User: What surface of the target does this antibody Fv cover? The target is a Ruminococcus protein labelled Immunoglobulin, possibly a single domain of it.

Target sequence: MSDKLIRAERETIIIYNELDDAYIIDSSVQKHIRRFDKLGYECTDTQLYDDGTVCSKSYRVPVRAISFRNPEKRKVTEEQRQAARERFAKMRAEK

Starting design: VH: QVQLQESGAEVMKPGASVKISCKATGYSVSSSKMEWVKQRPGHGLEWIGEIKPSEDSIYYNEKFKGKATFTADTSSNTAYMQLSSLTSEDSAVYYCARRLFPAMYWGQGTTLTVSS VL: DIELTQSPATLSVTPGDSVSLSCRASQSVGVYLHWYQQKSHESPRLLIKYASILHSGIPSRFSGSGSGTDFTLSINSVETEDFGMYFCQQSRSNPFTFGGGTKLEIK

Predicted structure:
């Protein structure tokens, strides 16, 4: 039987406290850990399973690295879309 | 499932020393934040301190400096706490715990009785 | 040291009642406040972490709220297995400290 965390036990927790003025991210979700490492977030703690594989990591993330987006699709204005269409059409015509 | 197994109950005389073990299954003690906590009736729960062996990081609660000493053995995946110069005030249940993020995941406890 | 004061010391209830347990910190701990249950002859069990996040496997009748200095553990419709001791613990600063506990007992 595996002694590793099961799916229900794996989580990512993001905490902001004004006194710390940074985001603290605690994660045992492997794909989140890989992504945070790729993003270069400062890792402040690593814990391993007894086979040497990563169980969890903690990160200290500056406020500027986190943004809260609208969960709806980003709405590009018609003005922006029209400008892009005209720019690409002009480029293709000049070639 | 991750588990912590502590050593069995101890009966000791005043002035002696005792070493309590905490064996982990499923995760590396060396890479873990291992906590020690004392519980007595009437005094609640007292945090003794924390060790993370891979970083040579040890914190003692000021109340327990000189009383408690933490070590770990990577090859046996076991953390240890030694209590020195035992008195009756050291009679308690002692827990080891793994701190995963801010929270503690506890062993079963070791009862220590110090009596003459 | 940050002192955690739990109230009431004892809470006598009938199964099915809803209850709230208080934990107050002597200075701000932000959200670094965790709740444990300890039944007779057992080690503590984690219920709530970071003041309000339910630990995996804990029934949804448990919930936590608060930040800074004033925290509450709530149990909606107490069940017979819920009787025991409840402790809060802060991890904002060393030394970590625990509240004195609230005993939840059958009326």
């Amino acid at each position: 039987m595996s002694d590793k965390l099961i799916r229900a036990e794996r989580e990512t927790i993001i905490i902001y406290n004004e006194l710390d003025d940074a985001y603290i991210i605690d994660s045992s979700v492997q794909k989140h850990i890989r992504r945070f490492d790729k993003l270069g977030y400062e890792c402040t703690d690593t814990q391993l399973y007894d086979d040497g594989t990563v169980c969890s990591k903690s990160y200290r993330v500056p406020v500027r690295a986190i943004s809260f987006r609208n969960p709806e699709k980003r709405k590009v204005t018609e003005e922006q879309r029209q400008a892009a269409r005209e720019r690409f059409a002009k480029m293709r015509a000049e070639k | 499932q991750v588990q912590l197994q502590e050593s069995g109950a101890e009966v000791m005389k005043p002035g002696a020393s005792v070493k309590i073990s905490c064996k982990a299954t499923g995760y590396s003690v060396s890479s873990s934040k291992m906590e020690w906590v004392k519980q007595r009736p009437g005094h609640g729960l007292e945090w003794i301190g924390e060790i993370k062996p891979s970083e040579d990081s040890i914190y003692y609660n000021e109340k327990f400096k000189g009383k408690a000493t933490f070590t770990a053995d990577t090859s046996s995946n076991t953390a240890y706490m030694q209590l020195s110069s035992l008195t009756s005030e050291d009679s308690a249940v002692y827990y080891c715990a793994r701190r995963l993020f801010p929270a503690m995941y506890w062993g079963q406890g070791t009862t220590l009785t110090v009596s003459s | 040291d940050i002192e955690l004061t739990q109230s009431p010391a004892t809470l006598s209830v009938t199964p099915g009642d809803s209850v709230s347990l208080s934990c107050r910190a002597s200075q701000s701990v932000g959200v670094y406040l965790h709740w444990y249950q300890q039944k007779s002859h057992e080690s503590p069990r984690l219920l709530i972490k970071y003041a309000s996040i339910l630990h995996s496997g804990i029934p949804s009748r448990f919930s936590g709220s608060g930040s800074g200095t004033d925290f509450t553990l709530s149990i909606n419709s107490v069940e017979t297995e819920d009787f025991g001791m409840y402790f809060c613990q802060q991890s904002r600063s060393n030394p970590f400290t625990f509240g004195g506990g609230t005993k939840l007992e059958i009326k």

Advisor: It covers several strands and their neighbouring loops. The heavy chain lies along target Asp45 to Asp50 and reaches target Asp26, Ser27 and Ser56 with CDR-H3. The light chain covers target Ile13 and Ile15 and pairs with the acidic target residues Glu11 and Asp20. Numbering is sequential along each chain, not by an antibody scheme. All structures and binding effects here are computed, not measured, and may be mistaken.

User: Does heavy-chain S31N with light-chain V31I give better affinity than the starting design has?

Advisor: No, predicted affinity is about equal, so neither substitution is kept. Heavy-chain Asn31 rests against target Leu48 as serine does, though their hydrogen bond now runs between backbones. The longer light-chain Ile31 settles against target Ile15, which valine only grazes. Heavy-chain Lys33 gains a salt bridge to target Asp45 while heavy-chain Arg98 loses its hydrogen bond to target Gln47, so the changes may cancel.

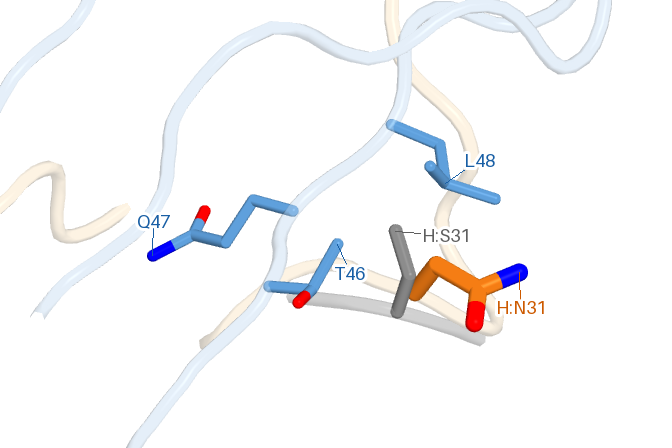
Heavy-chain S31N beside target Thr46, Gln47 and Leu48, with the old side chain gray, the new one orange and the target's residues blue. In every panel, a dashed line is a polar contact in that particular model; some don't hold up in repeat predictions, and the text doesn't count them.

User: Is heavy-chain S28L/L100P/F101H an improvement or a regression in binding?

Advisor: Neither; it is predicted to perform on par, and the starting design stays. Heavy-chain Leu28 keeps the backbone hydrogen bond to target Leu48 and spreads onto Tyr49 and Asp50. Heavy-chain Pro100, like leucine, hardly meets the target, and heavy-chain His101 takes over phenylalanine's contacts with target Asp26, Ser27 and Ser56. Light-chain Ser56 loses its hydrogen bond to target Ala8, perhaps offsetting the extra packing.

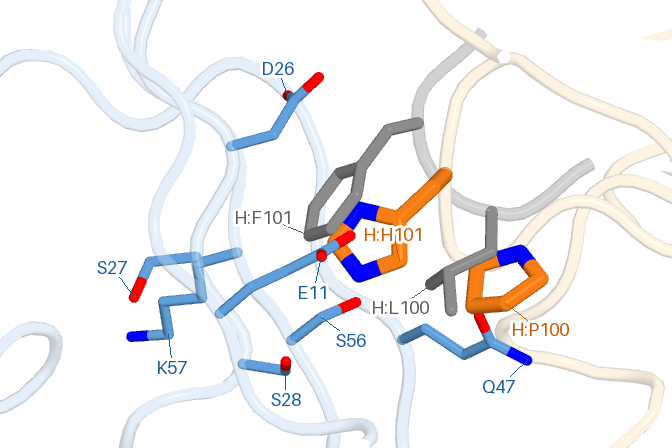
Heavy-chain L100P/F101H near target Asp26, Ser27, Gln47 and Ser56.

User: Would you label heavy-chain E55F/L100H with light-chain S56D a gain, a loss or neutral?

Advisor: A large predicted loss, with no reliable bound structure to explain it. Replacing heavy-chain Glu55 removes a like charge near target Asp45, which would ordinarily help. However, light-chain Ser56 hydrogen-bonds to the backbone of target Ala8, and aspartate would put negative charge near target Glu9 and Glu11. That is one possible cause among three substitutions.

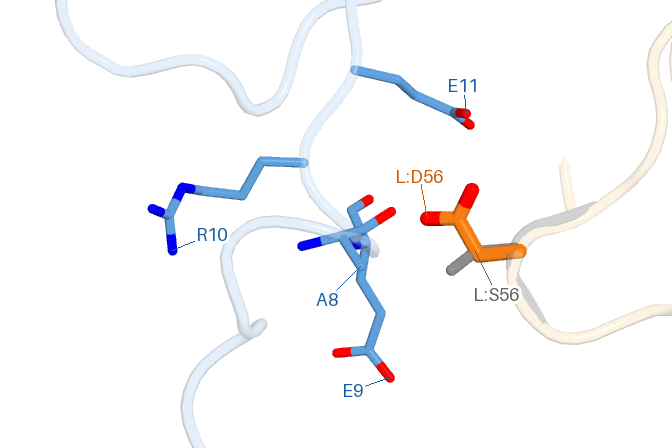
Light-chain S56D laid onto the earlier pose, near target Ala8, Glu9 and Glu11.

User: Would heavy-chain K33E with light-chain I53V lose grip on the target?

Advisor: Yes, its predicted grip loosens sharply, and its placement becomes uncertain. Both original residues make only glancing contact, heavy-chain Lys33 with target Asp45 and Gln47, and light-chain Ile53 with target Ile13. Repulsion between the new glutamate and target Asp45 is plausible, though this step does not isolate it.

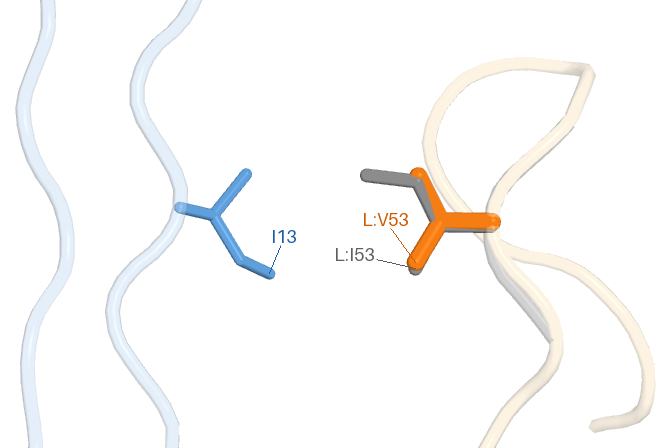
Light-chain I53V laid onto the earlier pose, beside target Ile13.

User: How does heavy-chain G26N with light-chain K49M/Y50V bind compared with the best design so far?

Advisor: More weakly, as modelled. Heavy-chain Asn26 keeps its backbone bonds to target Asp50 and adds contact with Asp3. But light-chain Met49 cannot make lysine's salt bridge to target Glu11, and light-chain Val50 gives up tyrosine's packing against target Ile13 and hydrogen bond to Asp26. Heavy-chain Phe101 also trades target Ser27 and Ser56 for Ile15. The light-chain losses probably outweigh the additions.

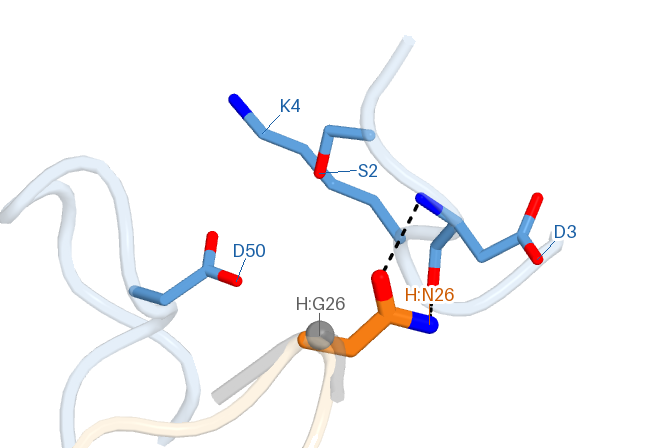
Heavy-chain G26N near target Ser2, Asp3 and Asp50.

User: True or false: heavy-chain S31Y/K52R/R99K makes a weaker binder.

Advisor: True, it is predicted to weaken. Heavy-chain Arg52 and Lys99 preserve the positive charges and the bonds to target Asp45, Thr46 and Gln47. Heavy-chain Tyr31 still touches target Leu48 but lacks serine's hydrogen bond. Nearby, heavy-chain Gly26 loses a backbone bond to target Asp50, and heavy-chain Ser28 its packing against target Leu48. The bulky ring may unsettle CDR-H1, despite some added CDR-H3 packing.

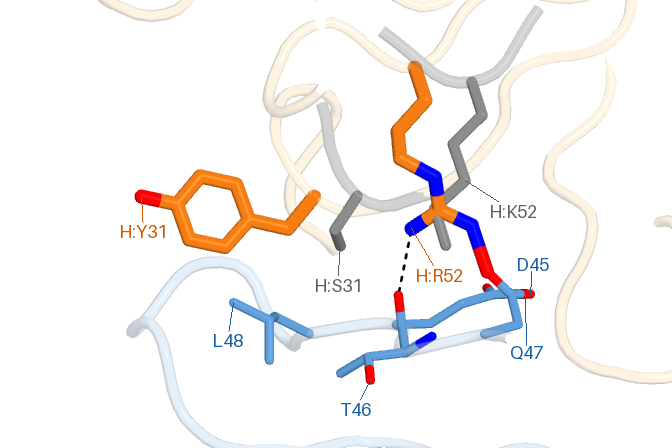
Heavy-chain S31Y/K52R along target Asp45 to Leu48.

User: Does heavy-chain S28I with light-chain S56E improve affinity?

Advisor: No, predicted affinity is far poorer, and no dependable complex emerges. Heavy-chain Ser28 pairs with the backbone of target Leu48, which a beta-branched isoleucine might disturb. Light-chain Glu56 replaces the serine that bonds to target Ala8 with an acid near an acidic patch. Either could be responsible.

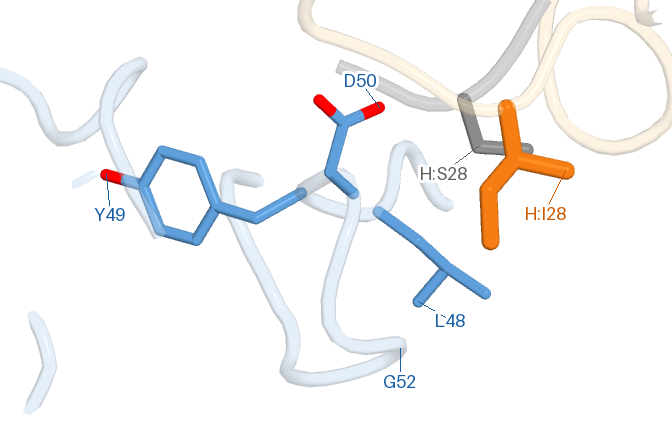
Heavy-chain S28I near target Leu48, Tyr49 and Asp50.

User: Is heavy-chain S28Y with light-chain Y32F/S56M an improvement or a regression?

Advisor: A large predicted regression, with the new contacts unresolved. Light-chain Phe32 and Met56 lack the hydroxyls that bond to target Asp20 and Ala8, respectively, and heavy-chain Tyr28 adds bulk beside target Leu48. Methionine is uncharged, so repulsion alone cannot explain all the losses involving light-chain Ser56.

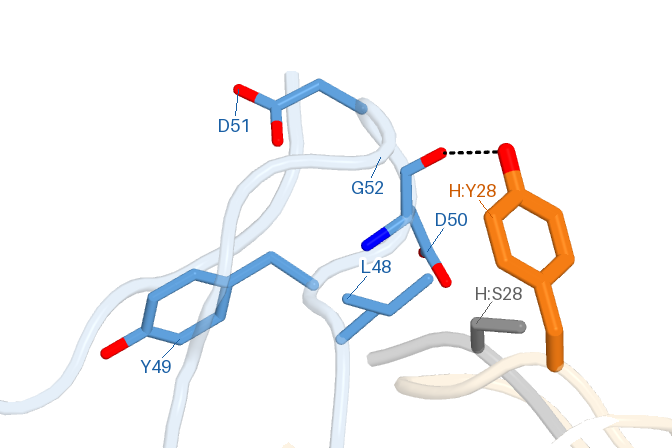
Heavy-chain S28Y along target Leu48 to Gly52.

User: Gain, loss or neutral for heavy-chain F101Y with light-chain K49R?

Advisor: A predicted loss. Heavy-chain Phe101 sits against target Asp26, Ser27 and Ser56, while light-chain Lys49 pairs with target Glu11 and touches Ile13. Both replacements are conservative but larger, so crowding is possible. The modelled arrangement is too uncertain to show a cause.

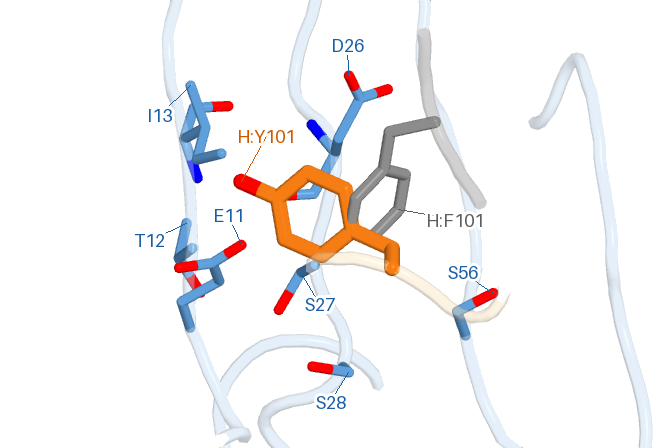
Heavy-chain F101Y laid onto the earlier pose, near target Glu11, Ile13, Asp26 and Ser56.

User: Would heavy-chain Y27K/S31F loosen the binder's hold?

Advisor: Yes, its hold is expected to loosen, and there is no trustworthy structure to inspect. The step removes the heavy-chain Tyr27 ring from target Tyr49, along with the heavy-chain Ser31 hydroxyl that bonds to target Leu48. A large ring at heavy-chain position 31 again accompanies a loss, without being singled out.

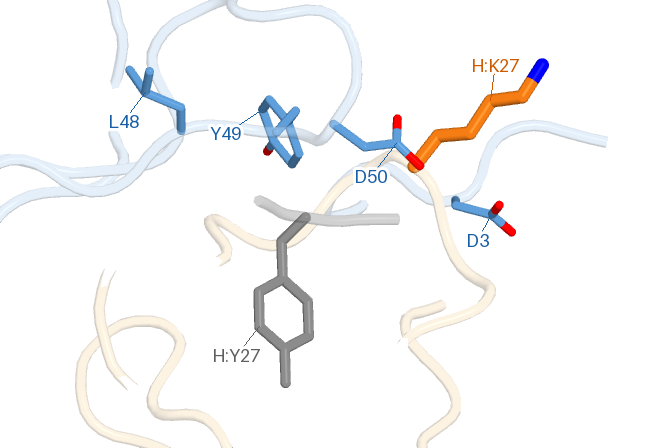
Heavy-chain Y27K laid onto the earlier pose, near target Asp3, Tyr49 and Asp50.

User: How does heavy-chain S31H/F101H compare with the best design so far, still the starting one?

Advisor: It is predicted to bind more tightly, and both substitutions are carried forward. Heavy-chain His31 keeps serine's packing against target Leu48 and bonds to it backbone to backbone. Heavy-chain His101 retains only target Asp26 from phenylalanine's contacts, while heavy-chain Lys33 gains a salt bridge to target Asp45. That bridge, that backbone bond and F101H each also appear in a neutral step, so the contacts do not fully explain the gain.

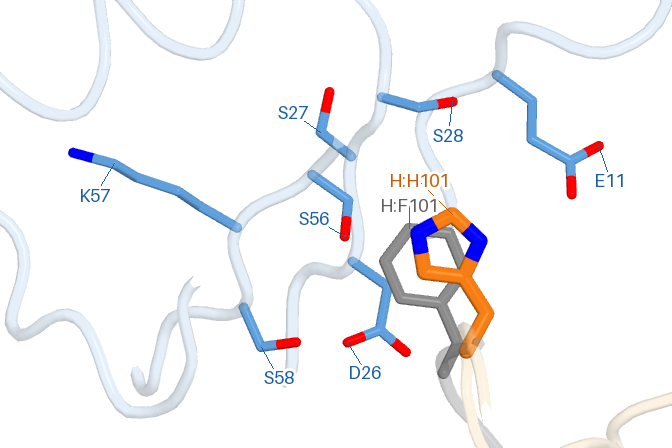
Heavy-chain F101H near target Asp26, Ser27, Ser28 and Ser56.

User: True or false: adding heavy-chain K33Y/L100G weakens binding.

Advisor: False; predicted binding barely shifts, and the pair is not kept. Heavy-chain Tyr33 gives up the salt bridge to target Asp45, and heavy-chain Gly100 replaces a leucine that makes little contact. Light-chain Val31 slips off target Ile15, but heavy-chain His101 and Pro102 pick up target Ser56 and Glu11, respectively. The bridge appears dispensable here.

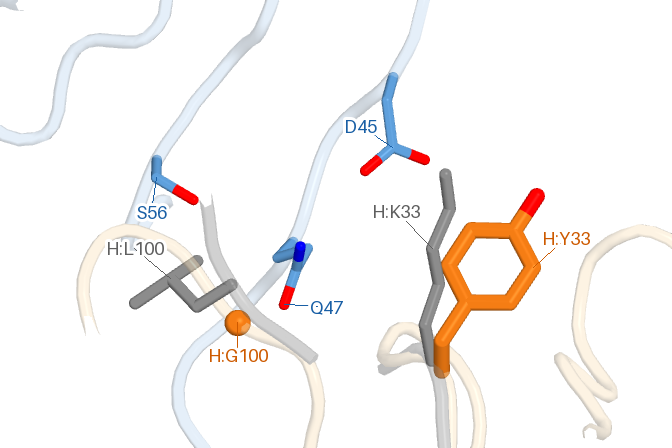
Heavy-chain K33Y/L100G near target Asp45, Gln47 and Ser56.

User: Does heavy-chain Y27V/S28T give better affinity than the best design so far?

Advisor: No, computed affinity is poorer. Heavy-chain Val27 rests against target Tyr49, which tyrosine only brushes in this design. Heavy-chain Thr28 keeps the backbone bond to target Leu48 but moves its packing to Asp50. The heavy chain's first two residues even gain backbone bonds to target Ser2 and Asp3, so the contacts offer no clear reason for the loss.

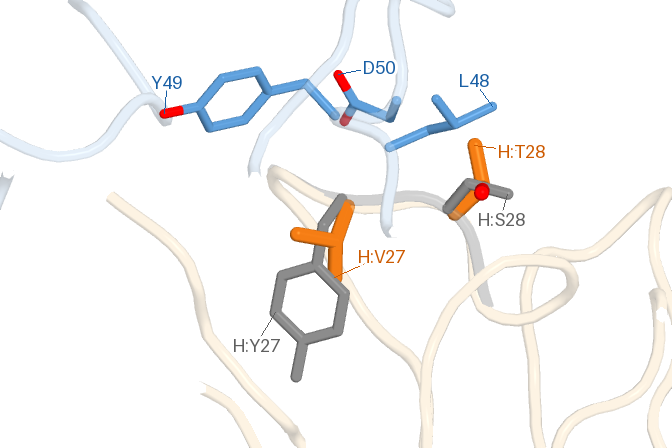
Heavy-chain Y27V/S28T beside target Leu48, Tyr49 and Asp50.

User: Is heavy-chain R98S with light-chain Y50R an improvement or a regression?

Advisor: A predicted regression. Heavy-chain Ser98 loses arginine's faint contact with target Gln47 and Cys55. Light-chain Arg50 turns tyrosine's hydrogen bond to target Asp26 into a salt bridge but leaves Ile13, and heavy-chain Lys33 loses its bridge to target Asp45. A charge pair may be a poor exchange for a ring covering both target isoleucines.

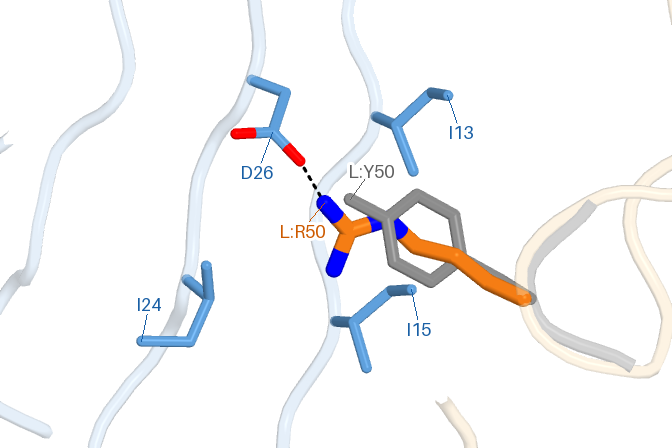
Light-chain Y50R near target Ile13, Ile15, Ile24 and Asp26.

User: Is heavy-chain P102Q with light-chain R92Y a gain, a loss or neutral?

Advisor: A predicted gain, and both are kept. Light-chain Tyr92 makes no lasting contact, giving up arginine's salt bridge to target Asp20 and packing against Leu19. Heavy-chain Gln102 merely grazes target Asp26, where proline has no steady partner. Light-chain Lys49 and Ser56 lose contacts with target Ile13 and Ala8, yet heavy-chain His101 now meets target Glu11 and Ile13 and hydrogen-bonds to Asp26. Removing the rigid proline may let its neighbour settle better, though neither substitution is tested alone.

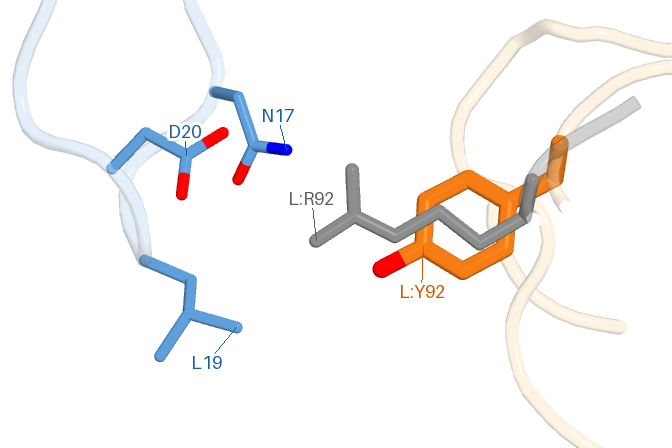
Light-chain R92Y near target Asn17, Leu19 and Asp20.

User: Would heavy-chain L100Y with light-chain Y32R cost this design some grip?

Advisor: Yes, its modelled grip loosens, so both are dropped. Heavy-chain Leu100 by now lies against target Leu5 and Cys55. Tyrosine keeps target Leu5, leaves Cys55, reaches Ser56 and hydrogen-bonds to Ser28. Meanwhile heavy-chain His101 loses its hydrogen bonds to target Asp26 and Ser28, suggesting that the new hydroxyl competes with it. Light-chain Arg32, like the tyrosine it replaces, scarcely reaches the target.

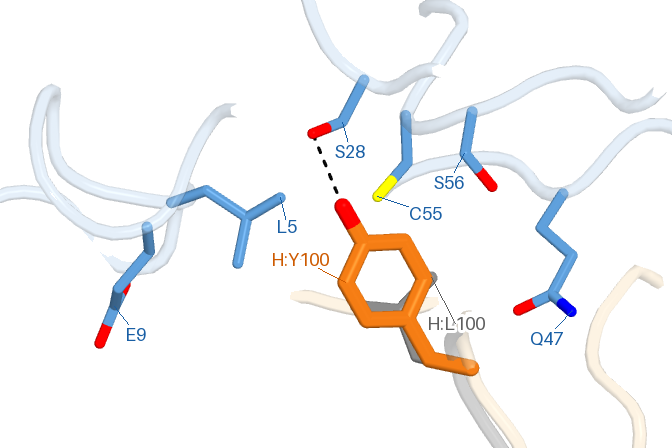
Heavy-chain L100Y near target Leu5, Ser28, Cys55 and Ser56.

User: True or false: heavy-chain Y27S/L100F with light-chain H55N makes a weaker binder.

Advisor: False, it is predicted to bind more strongly, and all three are kept. Heavy-chain Phe100 retains leucine's contacts with target Leu5 and Cys55 and adds Ser28 and Ser56, with no hydroxyl to compete with heavy-chain His101. Heavy-chain position 27 stays marginal, and light-chain position 55 has no lasting contact before or after. The phenylalanine is therefore the likeliest contributor, although it is not isolated.

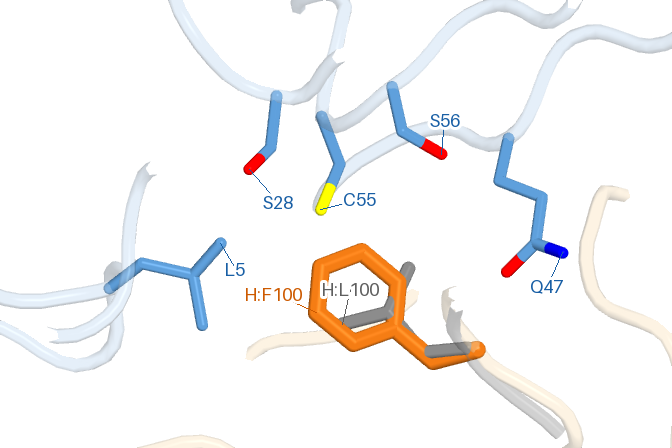
Heavy-chain L100F near target Leu5, Ser28, Cys55 and Ser56.

User: Which design is best overall, and what does this target want from a binder?

Advisor: The best carries heavy-chain Y27S/S31H/L100F/F101H/P102Q and light-chain H55N/R92Y. It is predicted to bind far better than the start, with a confidently modelled interface.

Final design: VH: QVQLQESGAEVMKPGASVKISCKATGSSVSHSKMEWVKQRPGHGLEWIGEIKPSEDSIYYNEKFKGKATFTADTSSNTAYMQLSSLTSEDSAVYYCARRFHQAMYWGQGTTLTVSS VL: DIELTQSPATLSVTPGDSVSLSCRASQSVGVYLHWYQQKSHESPRLLIKYASILNSGIPSRFSGSGSGTDFTLSINSVETEDFGMYFCQQSYSNPFTFGGGTKLEIK

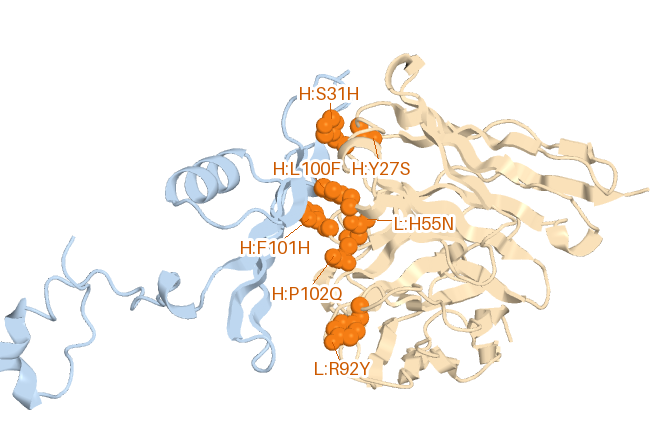
The whole final complex, with the target pale blue, the binder pale orange and side chains that differ from the start as orange spheres.

The predictions favor a CDR-H1 that pairs with the target's backbone: heavy-chain Gly26 with target Asp50, and heavy-chain Ser28 and His31 with target Leu48. They favor positive charge near target Asp45, supplied by heavy-chain Lys52 and the more dispensable Lys33. In CDR-H3, they favor nonpolar Phe100 against target Leu5 and Cys55, beside a polar ring, heavy-chain His101, that hydrogen-bonds to target Asp26 and Ser28. Light-chain Tyr50 suits the mixed surface of target Ile13, Ile15 and Asp26, while light-chain Lys49 complements target Glu11.

Because substitutions come in groups, the cautions are inferences. On the heavy chain, the predictions disfavor beta-branched residues or tyrosine at 28, phenylalanine or tyrosine at 31, an acid at 33, and tyrosine at 100 or 101. On the light chain, they favor keeping Lys49, Tyr50 and the small, polar Ser56, since every variant replacing one of them is predicted to bind more weakly.